Mutating a nanobody against a Salinicoccus DNA-binding protein

The target was a DNA-binding protein from Salinicoccus, possibly one domain of it: MPMFVAENEEQLLEVFKKVAKQIQPHQEKDERLYLSVKDFAKDTGISETFLRTHILYDDRFKRFVSQIDRKIYIKRHEGRRALEKIMDDYRR

The starting nanobody, numbered sequentially along its chain like the target, was: QVQLQESGGGLVQAGGSLRLSCAASGITIKGNILAWYRQTPGKQRERIAIIFAGGFTSYVDSVKGRFTISRDDAKNTMYLQMNSLIPEDTAVYYCNLIEVSGDYADEFWGRGTQVTVSS

Folding the sequences together gives this model.
Amino acid sequence: MPMFVAENEEQLLEVFKKVAKQIQPHQEKDERLYLSVKDFAKDTGISETFLRTHILYDDRFKRFVSQIDRKIYIKRHEGRRALEKIMDDYRR
Amino acid sequence: QVQLQESGGGLVQAGGSLRLSCAASGITIKGNILAWYRQTPGKQRERIAIIFAGGFTSYVDSVKGRFTISRDDAKNTMYLQMNSLIPEDTAVYYCNLIEVSGDYADEFWGRGTQVTVSS
């Protein structure tokens, strides 16, 4: 790729800054492995109430739920897959 | 001071029926998850039936078709109808309530009621 033909260091720096800005994480990466009930609801679009009353203790989902000092942690990706399967059964 | 009180246990002949009740006080069962467990000597407590707030139920294979869990939120009471009883159903039966609030869960247990099925 031909470099921008810059007559001076200032022009080259400006090109680099633009490229770096596009490479910088302007896209927010959410790498959390575990979510709270509240955050899992946001992540999946299923209400907290439905999760608490129907999903958390379903045998297919419960295996991806952990509690530490009574607080609930859900394995994000495994939980989402299990939720999808459970919701498919409700739809048929 | 949440209390769960089981009743309805006892001695019954094989093929017979029993209905267990679990009355809750100090907590409302509406909106909460309820389950029945049983335990035989030398074994770990096993969940045999669960009823969710919306009324959906699930059973272990060994009781499916014979046992029915139900709830009466107005009476603050859960039930287990046990039909076609066999000696292998002999156990202490425990009422269980799970209250999930926000990101937290609390479990509550009854003291248990003995069910003995004689051949």
């Amino acid at each position: 790729m031909p470099m921008f033909v810059a007559e001076n260091e200032e022009q080259l720096l400006e090109v680099f800054k633009k490229v770096a800005k596009q490479i910088q994480p302007h896209q927010e990466k959410d790498e959390r492995l575990y979510l709270s009930v509240k955050d899992f609801a946001k992540d999946t679009g299923i209400s907290e109430t439905f999760l608490r009353t129907h999903i958390l203790y379903d045998d297919r989902f419960k295996r991806f739920v952990s509690q530490i000092d009574r607080k609930i942690y859900i394995k994000r990706h495994e939980g989402r897959r299990a939720l999808e399967k459970i919701m498919d059964d409700y739809r048929r | 001071q949440v209390q769960l009180q089981e009743s309805g246990g006892g001695l019954v002949q094989a093929g017979g029926s029993l209905r267990l009740s679990c009355a809750a006080s100090g907590i409302t069962i509406k909106g909460n998850i309820l389950a029945w467990y049983r335990q035989t000597p030398g074994k770990q407590r096993e969940r045999i039936a669960i009823i969710f707030a919306g009324g959906f139920t699930s059973y272990v294979d060994s009781v499916k078709g014979r046992f029915t869990i139900s709830r009466d939120d107005a009476k603050n009471t859960m039930y287990l109808q046990m039909n076609s009883l066999i000696p292998e159903d002999t156990a202490v039966y425990y009422c269980n309530l799970i209250e999930v609030s926000g990101d937290y869960a609390d479990e509550f247990w009854g003291r248990g009621t003995q069910v003995t099925v004689s051949s």

All structures and effects were computed rather than measured, by comparing predicted interfaces.

Trial 1 combined D103E and D106M in the binder's CDR3, and predicted affinity decreased. Binder D103 had hydrogen bonded to the backbone of target V37, K38 and I72, while binder D106 had formed a salt bridge with target R70. The mutant could not be placed reliably on the target. Lengthening one acid or removing the other could each have been responsible.

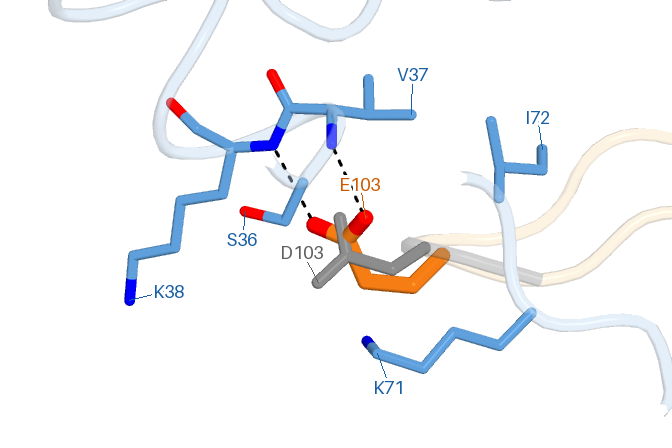
D103E is shown with the old side chain in gray, the new one in orange, and target S36, V37, K38, K71 and I72 in blue. Each close-up shows one of several predicted models, with close polar atoms joined by dashes; some don't hold up in repeat predictions, and the text doesn't count them.

In trial 2, the CDR3 mutation Y104W was predicted to impair binding. The tyrosine had rested against target R70 and K71, whose long side chains offer a surface for an aromatic ring. Tryptophan gave no dependable model of the complex, so poor accommodation of its larger ring was only a possible explanation.

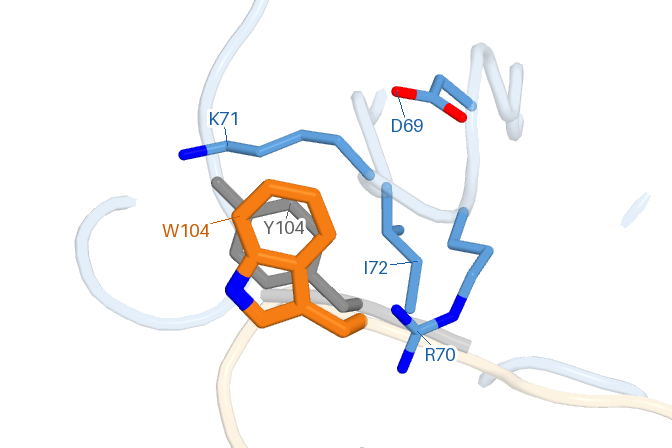
Y104W is shown beside target D69, R70, K71 and I72.

Trial 3 made F56L in CDR2 and left predicted affinity about the same. Phenylalanine had contacted target H54 and Y90, whereas leucine reached only Y90, and binder F52 lost its contact with target T53. The aromatic ring at position 56 therefore seemed dispensable. The starting design remained the current lead.

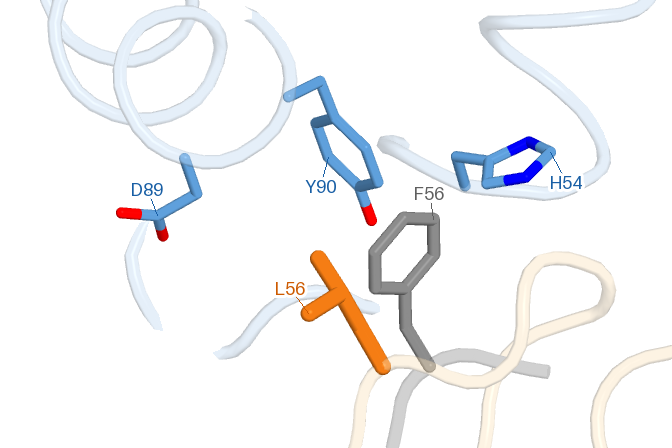
F56L is shown with target H54, D89 and Y90.

Trial 4 paired F56S in CDR2 with Y104D in CDR3, which decreased predicted affinity. Small polar residues replaced two rings, one that had lain against target H54 and Y90 and another against target R70 and K71. No reliable binding arrangement emerged. An acid near those basic residues apparently could not make up for what was removed, although the two mutations could not be judged separately.

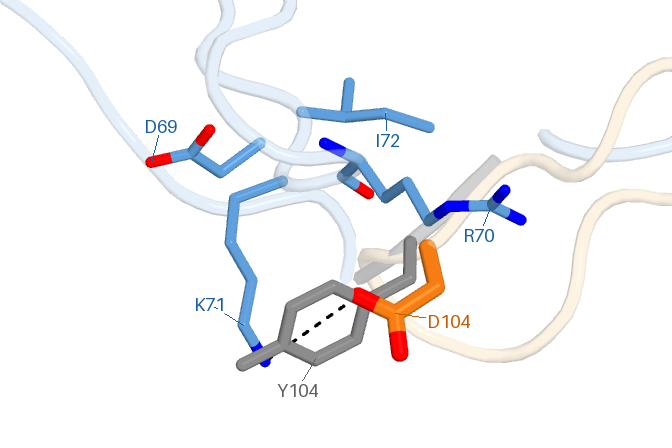
Y104D is shown near target D69, R70, K71 and I72.

G31N in CDR1, trial 5, made no appreciable difference to predicted binding. Glycine had only grazed target T53, and asparagine did the same, its amide finding no steady partner on the target. The mutation was not kept.

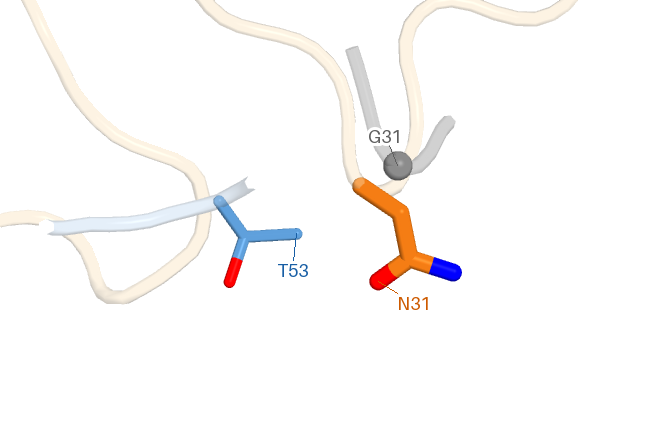
G31N is shown next to target T53.

Trial 6 introduced F56R in CDR2, and predicted affinity increased. Where phenylalanine had simply packed against target H54 and Y90, arginine hydrogen bonded to the H54 backbone and to Y90, still leaned on Y90, and formed a salt bridge with target D58. These polar interactions plausibly outweighed the nearby positive charge of target R60 and the lost contact between binder F52 and target T53. Since leucine had been neutral here, the long side chain's charged tip was the likely advantage. This design became the current lead.

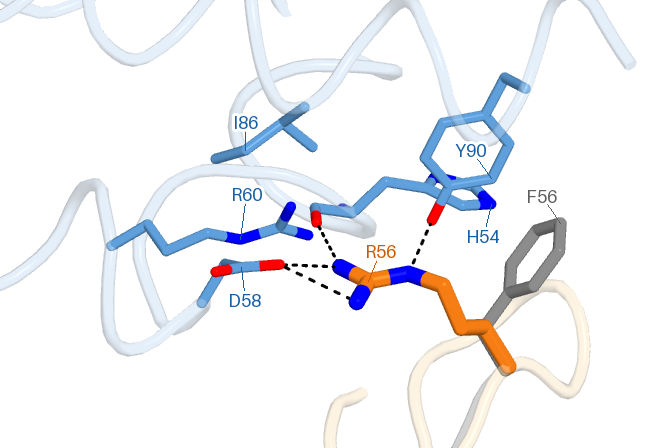
F56R is shown among target H54, D58, R60, I86 and Y90.

With T28A in CDR1, trial 7, predicted affinity was essentially unchanged. Neither threonine nor alanine made a lasting contact with the target, and the current lead stayed as it was.

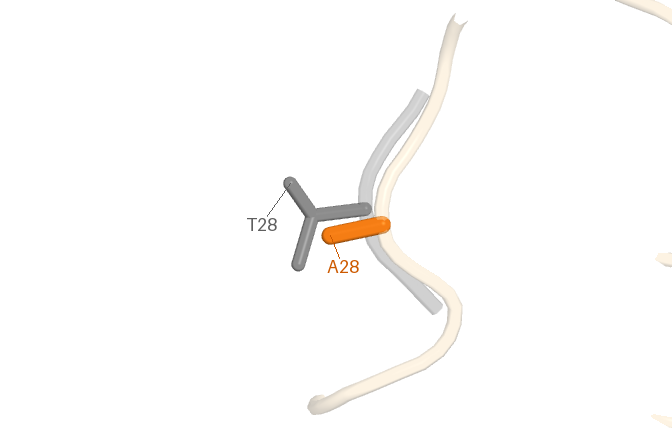
T28A is shown with no target residue close enough to be drawn.

Trial 8, I98G in CDR3, was predicted to impair binding. Isoleucine had packed against Y57 in a target loop, which glycine hardly reached. Binder V100 gained a contact with target I72, but this did not compensate. The likely cost was lost hydrophobic cover for the tyrosine ring, perhaps along with a more flexible backbone.

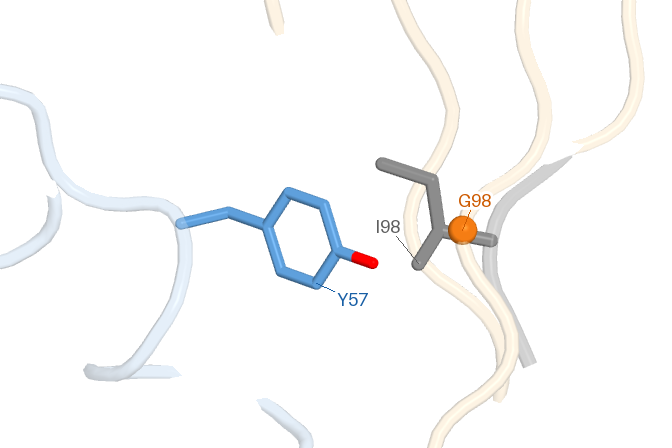
I98G is shown beside target Y57.

Trial 9 brought together G54A in CDR2 and E107H in CDR3, and the pair was predicted to improve binding. The backbone of binder G54 had hydrogen bonded to target H54, which alanine only brushed. Binder E107 had lacked a steady partner, while histidine lightly touched target Y57 and Q67. Elsewhere, binder R47 and D106 gained packing against target K62 and R70 respectively, and binder I33 and A53 lost their contacts with target T53. This mixed exchange did not clearly explain the gain, and neither mutation could be credited alone. Both were carried into the current lead.

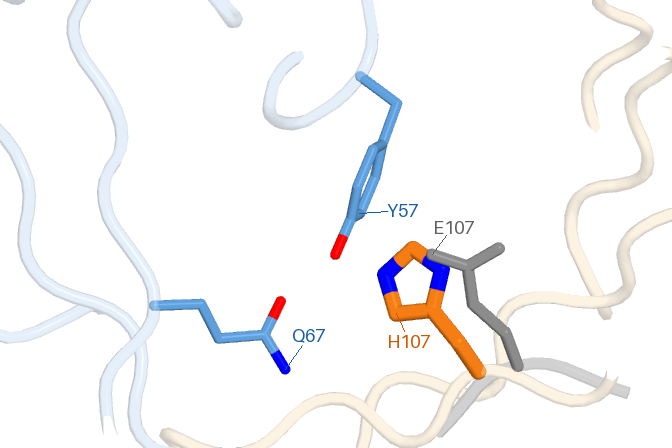
E107H is shown with target Y57 and Q67.

In trial 10, D103F in CDR3 decreased predicted affinity sharply. Aspartate had sat against target S36 and hydrogen bonded to the backbone of V37 and K38, despite the like charge of target E48 nearby, while its own backbone paired with target I72. V37 and K38 lay at the start of a helix, where exposed backbone NH groups suit a carboxylate. A phenyl ring cannot take over that role, which may be why the mutant had no well-defined position on the target.

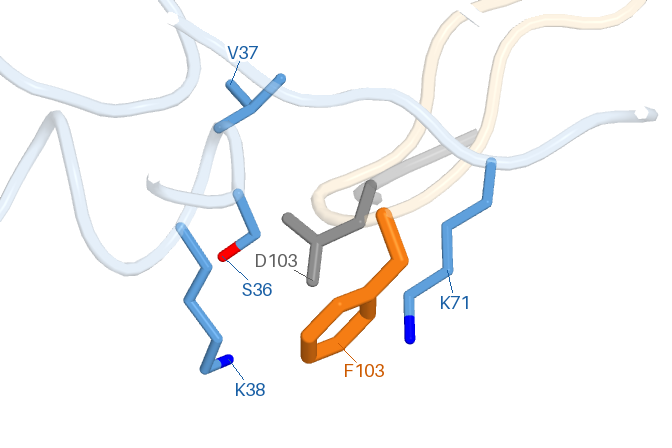
D103F is shown with target S36, V37, K38 and K71.

Trial 11 placed D103V at the same site and was also predicted to impair binding severely. Again the complex could not be modelled with confidence. Valine is close to aspartate in size, so the result pointed to the loss of hydrogen bonds to target V37 and K38 more than to excess bulk.

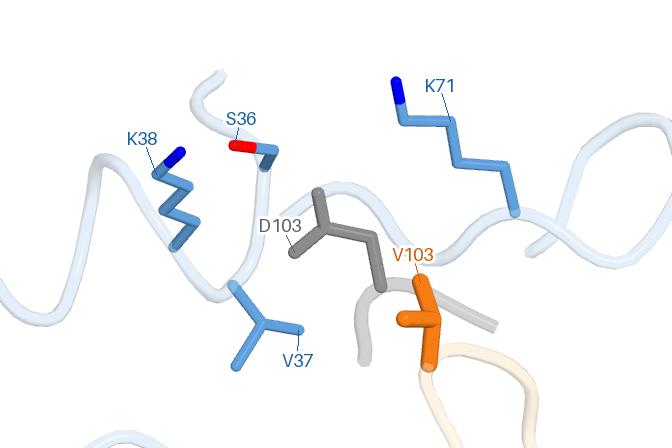
D103V is shown with target S36, V37, K38 and K71.

A53V in CDR2, trial 12, increased predicted affinity. Alanine had been without a steady target contact since trial 9, and valine restored packing against T53 on a target helix. Its two extra methyl groups probably bridged a small gap. V53 joined the current lead.

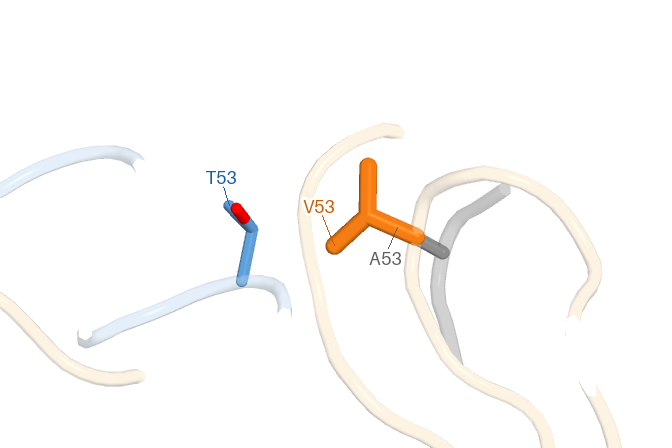
A53V is shown beside target T53.

Trial 13 made S101T in CDR3, and predicted affinity held about level. Both residues made only glancing contact with target R52, so the added methyl group seemed to have little to engage. Serine was retained.

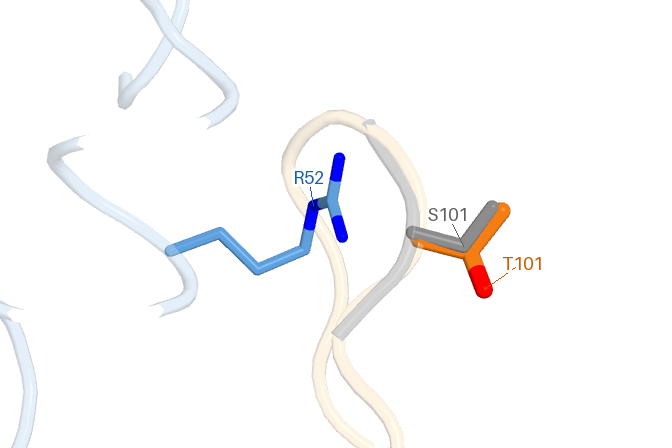
S101T is shown near target R52.

Trial 14 repeated D103V, now on the current lead carrying V53, and the decrease in predicted affinity was large. This time the contacts could be read. Valine lost the packing against target S36 and the hydrogen bonds to V37, K38 and I72, and its backbone bonded to target R52 instead. Binder V100 also left target R52, and binder A105 lost its backbone pairing with target R70. New packing of binder I33 on target T53 and binder R56 on target Y90 did not offset this. The spread of the losses suggested that D103 had held much of CDR3 in place.

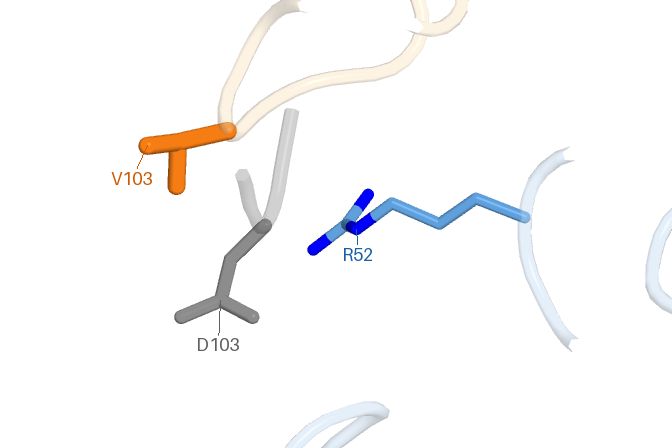
D103V is shown near target R52, with the old binder laid onto the new pose.

Trial 15 combined R56P in CDR2 with D103E in CDR3, and together they were predicted to impair binding greatly. Proline gave up arginine's salt bridge with target D58 and its hydrogen bonds to H54 and Y90, and binder V53 came away from target T53. Glutamate kept the hydrogen bonds to target V37, K38 and I72, but packed against V37 instead of S36 and approached the negative charge of target E48. The contacts suggested more disruption in CDR2, yet D103E had also been part of the decrease in trial 1, so the blame could not be divided.

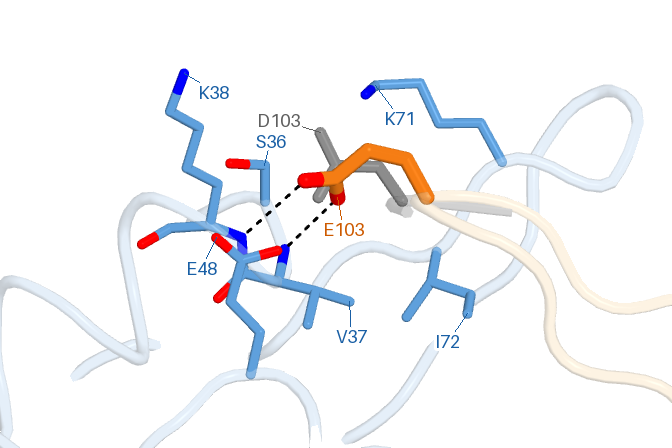
D103E is shown among target S36, V37, K38, E48, K71 and I72.

In trial 16, F52L in CDR2 was predicted to improve binding. Leucine packed against target H54, Y57 and D58 just as phenylalanine had, and the differences lay around it. The backbone of binder G31 gained a hydrogen bond to target R52, while binder A54 paired its backbone with target T53 and settled against H54. Binder R47 and R56 lost hydrogen bonds to the backbone of target Y57 and H54 respectively. The smaller side chain may have let CDR1 and CDR2 sit closer to the target helix. The mutation was kept.

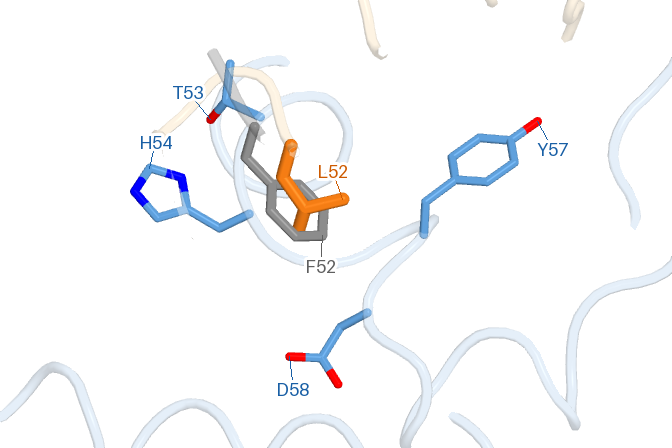
F52L is shown with target T53, H54, Y57 and D58.

The best design overall came from trial 16 and carried F52L, A53V, G54A, F56R and E107H. Its interface was modelled with confidence, and its predicted affinity was far higher than that of the starting nanobody.

Its sequence was: QVQLQESGGGLVQAGGSLRLSCAASGITIKGNILAWYRQTPGKQRERIAIILVAGRTSYVDSVKGRFTISRDDAKNTMYLQMNSLIPEDTAVYYCNLIEVSGDYADHFWGRGTQVTVSS

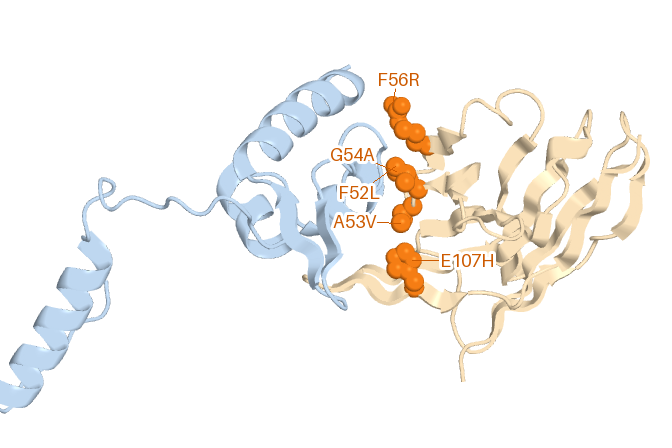
The whole final complex is shown with the target in pale blue, the binder in pale orange, and the side chains that differ from the start as orange spheres.

In CDR3, the predictions favored preserving the existing contacts. Above all they favored aspartate at binder position 103, facing the backbone of target V37 and K38. Beside it, binder Y104 lay against target R70 and K71, the backbone of binder A105 bonded to target Q67 and R70, and binder D106 formed a salt bridge with R70, though that acid was never tested alone. A hydrophobic side chain was favored at binder position 98, where isoleucine joined binder I33 and I50 around target Y57.

In CDR2, the predictions favored moderately sized aliphatic residues: leucine at 52 against target H54, Y57 and D58, and valine at 53 against target T53. At 56 they favored arginine, which could hydrogen bond to target Y90 and reach a target acid, first D58 and in the final design D89. Binder A54 and H107 were supported only as a pair, and the mutations tried at 28, 31 and 101 mattered little.

The predictions argued against hydrophobic residues at binder position 103, glycine at 98 and tryptophan at 104. D103E, D106M, Y104D, and serine or proline at 56 were also suspect, but appeared only in double mutants.